A lone tyrosine sits on a strand beside helices crowded with lysines, and among those lysines lie exposed leucines and isoleucines. This is the site on our target, a plasmid stabilization protein from Thermodesulfobacteriota.

Target sequence: MVFQIIYTERAKKDLDELKADKSKKKILKAIIKSIKFLAQNPKHPSLKTHQYYSIAPVYPGQRVWEAYAQDKTPAAYRVFWCYGPKKNQITIISITPHP

Starting minibinder, 90 residues: GSISKKEIVEELIEAAIGGGIDKSTFRSRIRKALESFEDTEDVYDFYDLFDALIDEKERDTSDEKVKEILGEIMDIFMDEFAEVMEERAQ

Predicted starting complex, target first:
């Protein structure tokens, strides 16, 4: 069983920007792979999932989590996500370079 | 009777390497395969098989033209996979 992925409008824009930038094809591949891993098993150790406190929750009672893109490049991107809104869903909030 | 995910992946990659299909045809066939799976889990398994076989062939070849083709079809695959993921999202 896999979680259904939901993208916020912010996450869709972040993904579109990555798709448009030819220099970021490896980063995009890593991000897509990480989102796939989130859908299959959000507890997968390679995601290095951490609770992230600086982003306001999207849904009541849901914490924001940070997952790392699975790429050994120095400019690692972060995938911010939460569970919900339904029990079988994960929402991708934003996809940004490491701050 | 039906052809397995692995056999589909193998046939498409070999056809691309051998020049039997062009990039436009490869893109169309990858998209049709990705859309053919009812369960999202099968879509993700197809990705895993494709990624693994590309990696294997990149390690196994010394031909720079083949390496270039493998990179190109991986890029096409990722474009189509990302679109199918978005379509399956709510």
């Amino acid at each position: 069983m896999v979680f259904q992925i939901i993208y916020t409008e912010r996450a869709k824009k972040d993904l579109d920007e990555l798709k448009a930038d030819k220099s970021k094809k490896k980063i995009l591949k890593a991000i897509i792979k990480s989102i796939k891993f989130l859908a299959q098993n959000p507890k997968h150790p390679s995601l290095k999932t951490h609770q992230y406190y600086s982003i306001a929750p999207v849904y009541p009672g849901q914490r924001v989590w940070e997952a790392y893109a699975q790429d050994k490049t120095p400019a690692a991107y972060r995938v911010f996500w939460c569970y919900g809104p339904k029990k079988n869903q994960i929402t991708i909030i934003s996809i940004t370079p490491h701050p | 009777g039906s052809i397995s995910k692995k056999e589909i992946v193998e046939e498409l990659i070999e056809a691309a390497i051998g020049g039997g299909i062009d990039k436009s045809t490869f893109r169309s066939r990858i998209r049709k395969a990705l859309e053919s799976f009812e369960d999202t889990e099968d879509v993700y398994d197809f990705y895993d098989l494709f990624d693994a076989l590309i990696d294997e062939k990149e390690r196994d070849t010394s031909d720079e033209k083949v390496k270039e083709i493998l990179g190109e079809i991986m890029d096409i695959f990722m474009d189509e996979f990302a679109e199918v993921m978005e379509e399956r999202a709510q």

The binder meets the site with its third and fourth helices. Each step mutates the baseline, meaning the best design so far. All structures and effects here are computed, and none has been confirmed by experiment.

## Step 1: Tyr47 and Met74

The predicted effect on binding of tyrosine 47 to glutamate with methionine 74 to glutamate is negative. In the baseline, Tyr47 packs against target Lys36 and Met74 against target Lys29, whereas the variant cannot be placed reliably. Acids look like natural partners here, but lysine also has a long hydrocarbon stem, which the original residues may cover better.

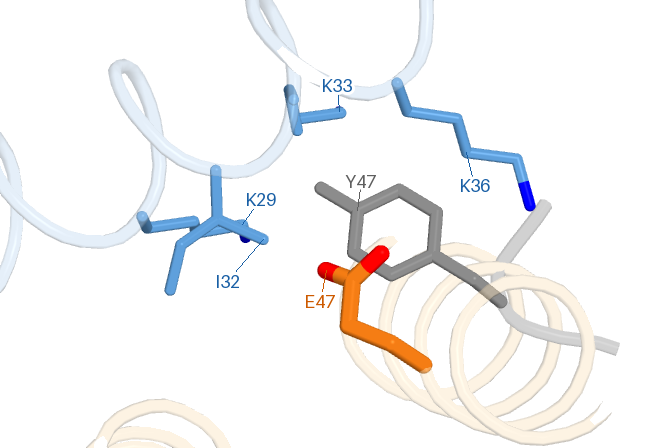
Tyrosine 47 to glutamate near target Lys29, Ile32, Lys33 and Lys36, with the old side chain gray, the new one orange and target residues blue. In every panel, a dashed line is a polar contact in that particular model; some don't hold up in repeat predictions, and the text doesn't count them.

## Step 2: Glu41 and Gln90

The variant with glutamate 41 to valine and glutamine 90 to tryptophan is predicted to perform worse than the baseline. Glu41, in helix 3, rests on target Val2, and the terminal Gln90 on target Gln4. With both more hydrophobic, no dependable complex emerges, and the contacts do not say why.

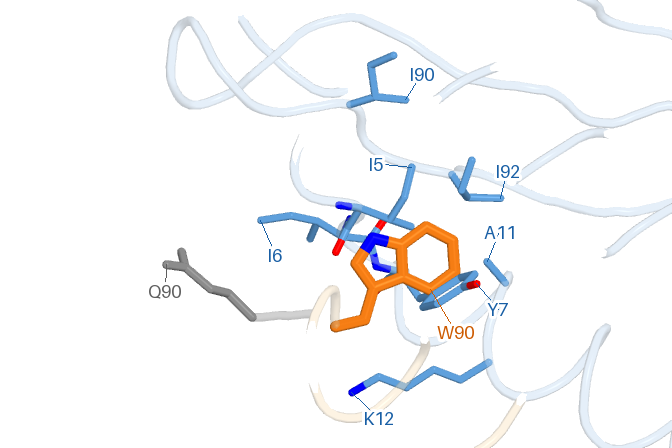
Glutamine 90 to tryptophan, laid onto the baseline pose, near target Ile5, Ile6, Tyr7 and Lys12.

## Step 3: Phe26

Under phenylalanine 26 to valine, predicted affinity goes down. Phe26 lies in helix 2 and has no steady contact with the target, yet the binding mode becomes uncertain. The ring may support the binder's own fold.

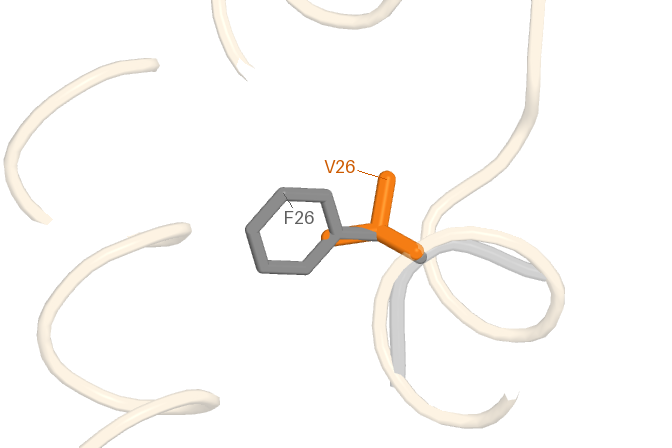
Phenylalanine 26 to valine, laid onto the baseline pose, with no target residue close enough to draw.

## Step 4: Tyr47

The consequence of tyrosine 47 to glutamate alone is weaker modelled binding. The ring that lay against target Lys36 is gone, and the docking is again unresolved. This mutation is enough for a loss without the change at Met74, suggesting that packing matters more than charge at position 47.

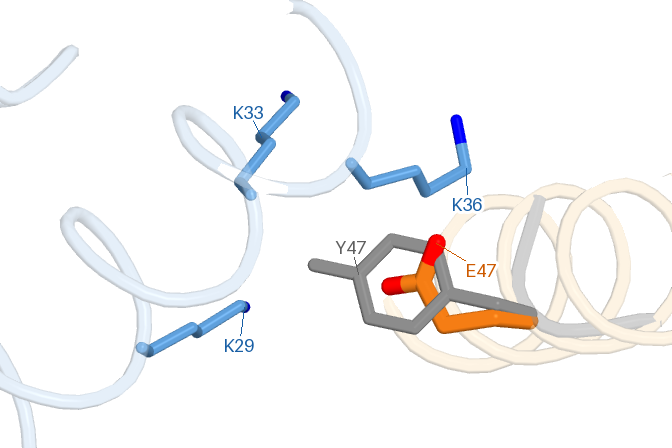
Tyrosine 47 to glutamate, laid onto the baseline pose, near target Lys29, Lys33 and Lys36.

## Step 5: Met78 and Ala82

Methionine 78 to isoleucine with alanine 82 to isoleucine has a positive effect on predicted binding. Both sit in helix 4. Met78 lay on target Lys29 and Ile32, while Ile78 covers Lys25, Leu28 and Lys29. Ala82 only grazed target Lys19 and Ile32, while Ile82 packs against both and against Leu28. Together they probably bury the hydrophobic patch more fully.

Binder Tyr47 also shifts from target Lys36 to Ile32, Asp55 gains a salt bridge to target Lys29, and the Gly71 backbone hydrogen-bonds to target Lys25, though contacts with target Val2 and Gln40 loosen. Both isoleucines enter the baseline.

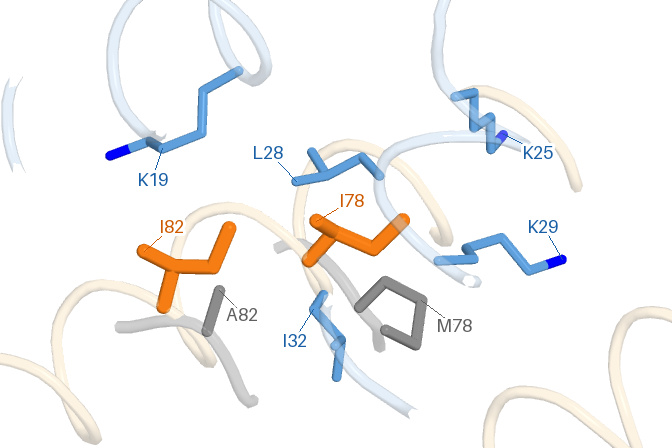
Methionine 78 to isoleucine and alanine 82 to isoleucine, with target Lys19, Lys25, Leu28, Lys29 and Ile32.

## Step 6: Glu41 and Asp75

With glutamate 41 to arginine and aspartate 75 to histidine, the design is predicted to perform on par with the baseline. Arg41 packs on target Val2, which Glu41 now only brushes. His75 gives up the aspartate's salt bridge to target Lys25 and leans on Lys19. Binder Glu58 picks up Lys25, which may compensate. Neither mutation is kept.

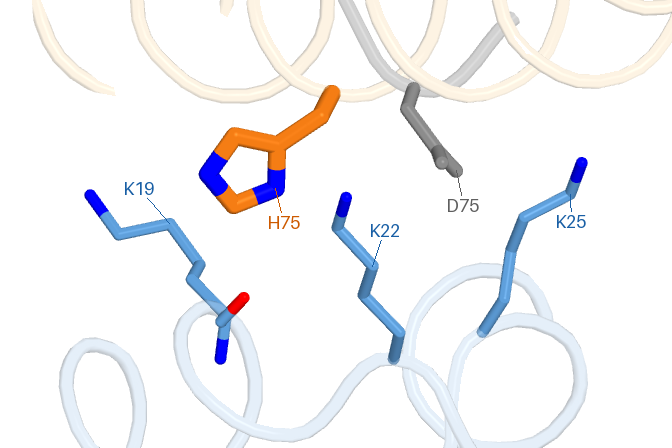
Aspartate 75 to histidine, with target Lys19, Lys22 and Lys25.

## Step 7: Tyr47 and Glu86

Under tyrosine 47 to methionine and glutamate 86 to serine, expected affinity falls. Met47 keeps target Ile32 and adds Lys36. In helix 4, Ser86 escapes the glutamate's like-charge approach to target Asp16 but no longer reaches Tyr7. Binder Ile78 also loses target Lys29, and Ile82 loses Leu28. New salt bridges form elsewhere, but apparently cannot pay for the lost packing.

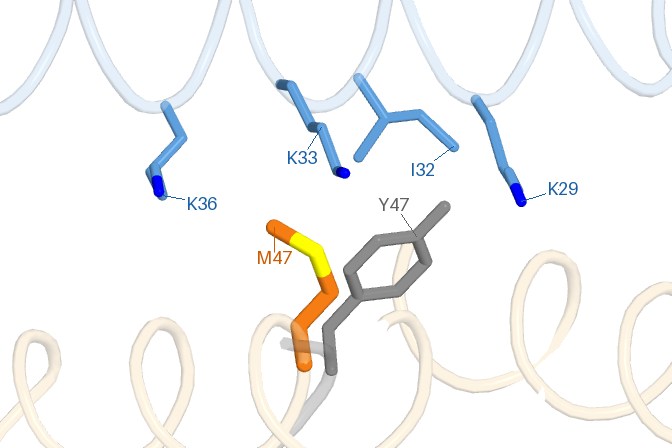
Tyrosine 47 to methionine, with target Lys29, Ile32, Lys33 and Lys36.

## Step 8: Asp48

Aspartate 48 to glycine results in much weaker predicted binding. Asp48 packs against target Lys36 and forms a salt bridge with it, and the variant has no trustworthy pose. Glycine removes that pairing and may also loosen helix 3.

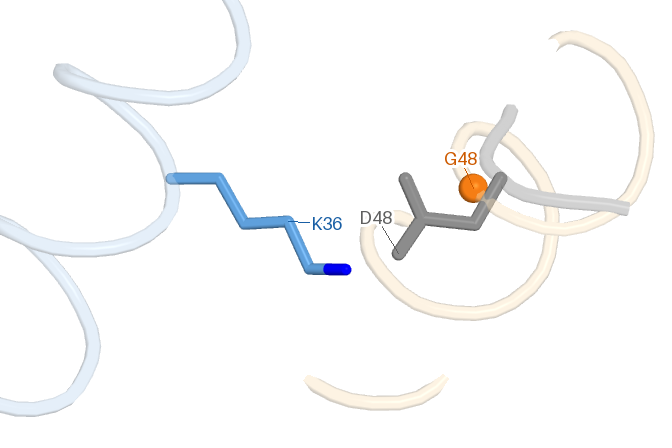
Aspartate 48 to glycine, with target Lys36.

## Step 9: Glu41 and Asp51

The computed effect of glutamate 41 to phenylalanine with aspartate 51 to tyrosine is strongly negative. Glu41 only skims target Val2 and Gln40, but Asp51, further along helix 3, forms a salt bridge with target Lys29. The variant finds no clear placement. I suspect the lost bridge, though the mutations are not separated.

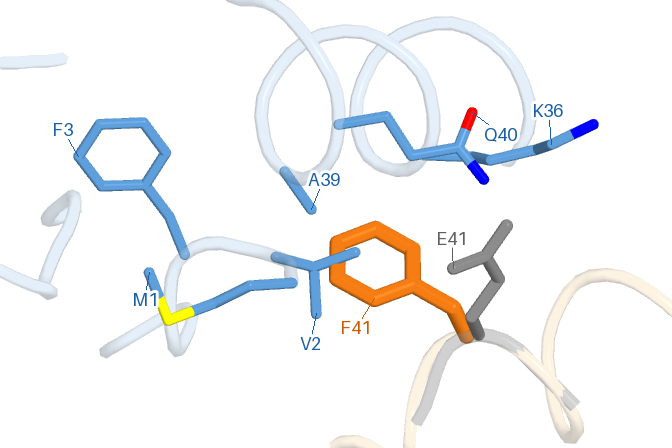
Glutamate 41 to phenylalanine, laid onto the baseline pose, near target Met1, Val2, Phe3 and Gln40.

## Step 10: Ile82 and Ala89

The variant with isoleucine 82 to valine and alanine 89 to glycine fares far worse than the baseline in prediction. Ile82 spans target Lys19, Leu28 and Ile32, and Ala89 touches target Tyr7. Each loses a carbon, and the complex becomes ill-defined. Size at 82 is unlikely to explain it all, since the starting design docks with alanine there; glycine may also fray the end of helix 4.

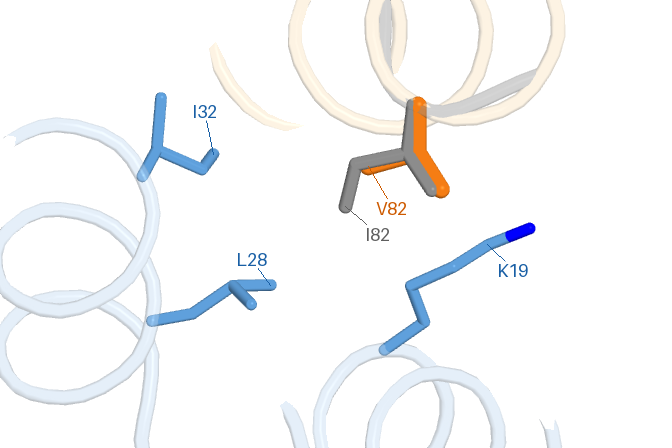
Isoleucine 82 to valine, laid onto the baseline pose, near target Lys19, Leu28 and Ile32.

## Step 11: Phe81 and Ile82

Under phenylalanine 81 to leucine and isoleucine 82 to methionine, modelled affinity drops. Leu81 still meets target Ile32, with a smaller surface than the ring. Met82 keeps target Lys19 and Ile32 but trades Leu28 for Leu15. Both remain hydrophobic, so the loss probably comes down to shape.

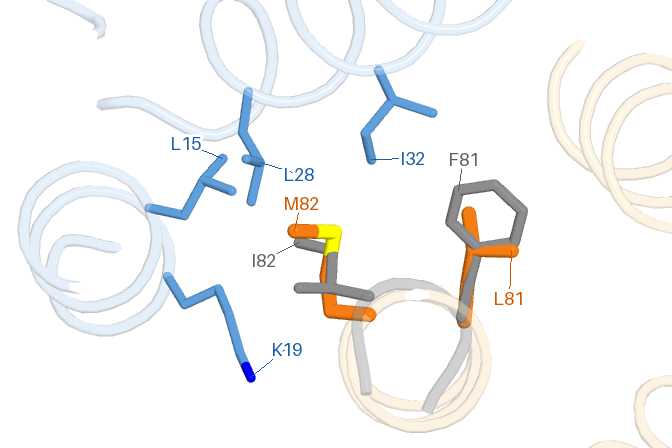
Phenylalanine 81 to leucine and isoleucine 82 to methionine, with target Leu15, Lys19, Leu28 and Ile32.

## Step 12: Ala89

The consequence of alanine 89 to serine is stronger predicted binding. Alanine touches target Tyr7, while serine packs on both Ile6 and Tyr7. No new hydrogen bond appears, so the gain may reflect a closer fit of a small residue against the strand. Ser89 joins the baseline.

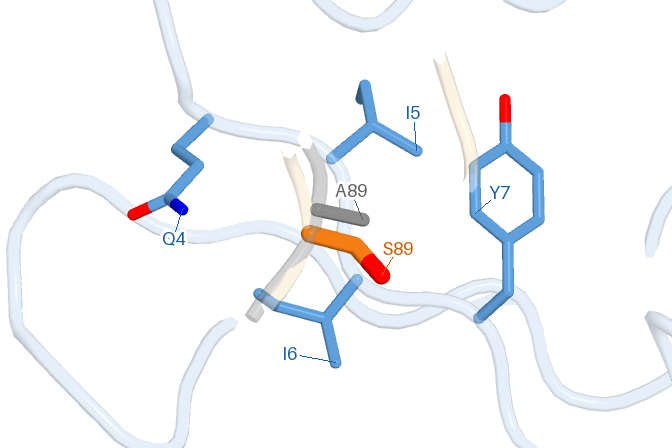
Alanine 89 to serine, with target Gln4, Ile5, Ile6 and Tyr7.

## Step 13: Asp51 and Asp75

Aspartate 51 to serine with aspartate 75 to glutamate has a strongly negative effect on computed binding. Asp51 pairs with target Lys29, while Asp75 pairs with target Lys25 and rests on Lys22. Serine drops one charge, glutamate holds the other further out, and the pose becomes unreliable. As in step 9, losing Asp51 accompanies a large decline, but again with a second mutation.

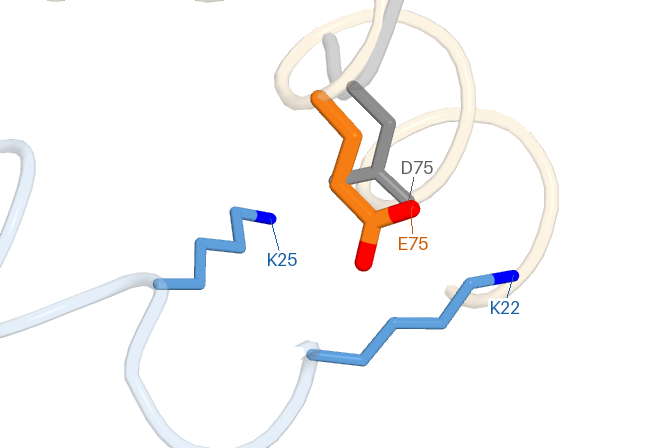
Aspartate 75 to glutamate, with target Lys22 and Lys25.

## Step 14: Asp75 and Phe81

With aspartate 75 to proline and phenylalanine 81 to tryptophan, the design is expected to perform far below the baseline. No convincing complex remains. Proline removes the bridge to target Lys25 and probably distorts helix 4, while tryptophan may be too large where Phe81 meets target Ile32. Either could be responsible.

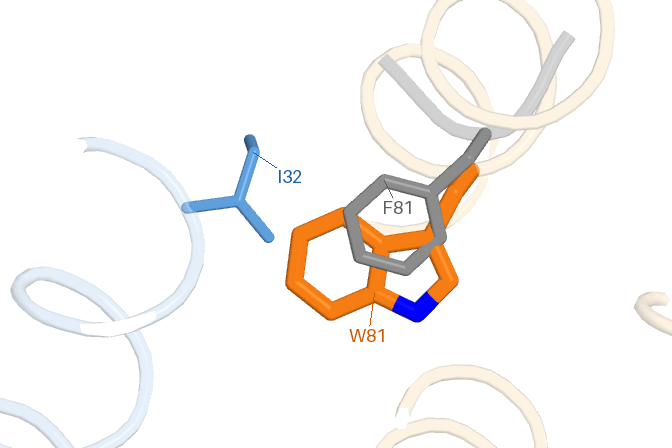
Phenylalanine 81 to tryptophan, with target Ile32.

## Step 15: Asp48 and Asp75

Under aspartate 48 to asparagine and aspartate 75 to glutamate, predicted affinity falls steeply. These conservative changes alter the partners of target Lys36 and Lys25, and the binder no longer docks with any certainty. Asparagine keeps the shape of Asp48 without its charge, so together with step 8 this suggests the charge matters. Glu75, however, appears in both this loss and that of step 13, and may contribute.

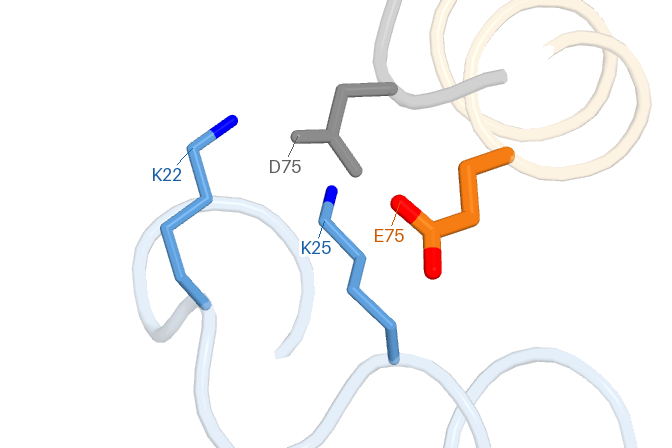
Aspartate 75 to glutamate, with target Lys22 and Lys25.

## Step 16: Asp79 and Glu86

Aspartate 79 to serine with glutamate 86 to isoleucine yields much stronger modelled binding. Asp79 packed on target Lys19, which serine hardly reaches. Glu86, by now lying on target Lys12, was still close to the like-charged Asp16. Ile86 removes that repulsion and packs on both Tyr7 and Lys12. Serine at 86 also removed the charge in step 7 but made no steady contact, so hydrophobic bulk is plausibly part of the gain.

Elsewhere, binder Glu41 settles on target Met1 and Asp51 packs against Lys29, while Arg88 loses its backbone hydrogen bond to target Gln4. Both mutations are carried forward.

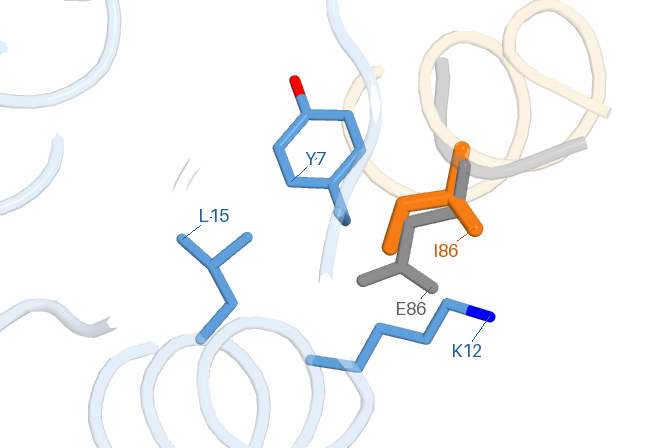
Glutamate 86 to isoleucine, with target Tyr7, Lys12 and Leu15.

## Step 17: Ser79

The predicted effect of serine 79 to glutamine is neutral. Glutamine restores packing on target Lys19 with no clear benefit, so this contact seems to count for little. The baseline keeps serine.

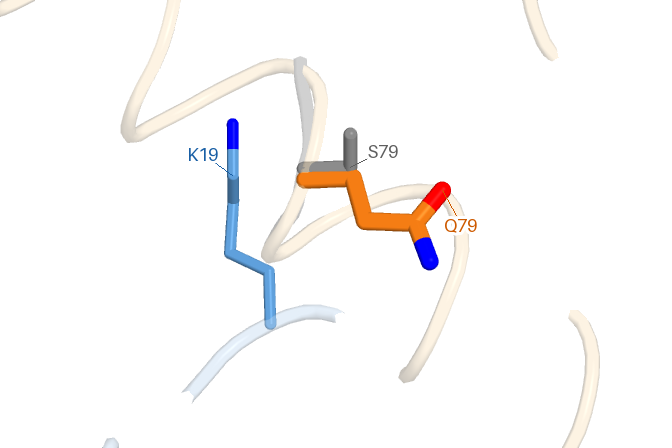
Serine 79 to glutamine, with target Lys19.

## Step 18: Ile82 and Ser89

The variant with isoleucine 82 to tryptophan and serine 89 to glutamate is computed to perform far worse than the baseline. Trp82 retains the isoleucine's contacts with target Leu15, Lys19, Leu28 and Ile32, and adds Tyr7 and Ile35. Glu89 exchanges packing on the strand for hydrogen bonds to target Gln4 and Tyr7 and a salt bridge to Lys12. These gains do not explain the decline. Binder Glu41 and Tyr44 both leave target Met1, so the larger residues may lever the binder out of position.

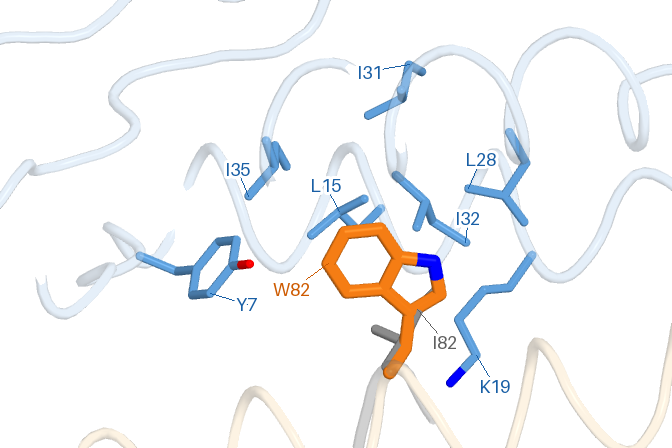
Isoleucine 82 to tryptophan, with target Tyr7, Leu15, Lys19, Leu28, Ile32 and Ile35.

## Step 19: Gly71 and Gln90

Under glycine 71 to glutamine and glutamine 90 to lysine, expected affinity holds steady. Position 71, in helix 4, hydrogen-bonds to target Lys25 through its backbone, which glutamine does equally. Residue 90 goes from brushing target Lys12 to brushing Gln4. Neither mutation is kept.

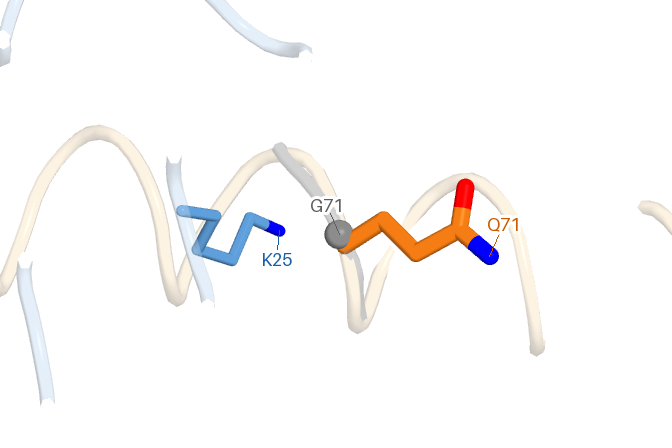
Glycine 71 to glutamine, with target Lys25.

## What the target wants

The best design is that of step 16, carrying Ile78, Ser79, Ile82, Ile86 and Ser89. Its interface is confidently modelled, and it is predicted to bind far better than the start.

Final sequence: GSISKKEIVEELIEAAIGGGIDKSTFRSRIRKALESFEDTEDVYDFYDLFDALIDEKERDTSDEKVKEILGEIMDIFISEFIEVMIERSQ

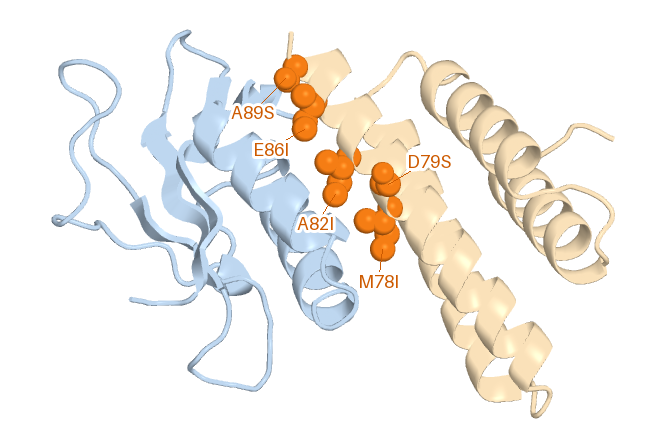
The final complex, target pale blue and binder pale orange, with side chains that differ from the start as orange spheres.

The predictions favor a hydrophobic stripe along binder helix 4. Isoleucines at 78 and 82 cover target Leu28 and its neighbours, Phe81 meets Ile32, and Ile86 lies on Tyr7 and Lys12. A small serine at 89 fits against the target strand. From helix 3, Tyr47 adds a ring on target Ile32, and Tyr44 lies on Met1 and Lys36.

Around this packing they favor aspartates facing target lysines: Asp48 for Lys36, Asp51 and Asp55 for Lys29, and Asp75 for Lys25, although that last bridge may be replaceable. Binder positions 71 and 79 appear more tolerant.

They disfavor an acid in place of Tyr47, loss of Asp48 and trimming of Phe26, away from the interface. On the weaker evidence of paired mutations, they also argue against an acid at 86 near target Asp16, replacing Asp51, putting proline or glycine into helix 4, and changing the shape of 81 and 82, even when a larger side chain touches more of the target.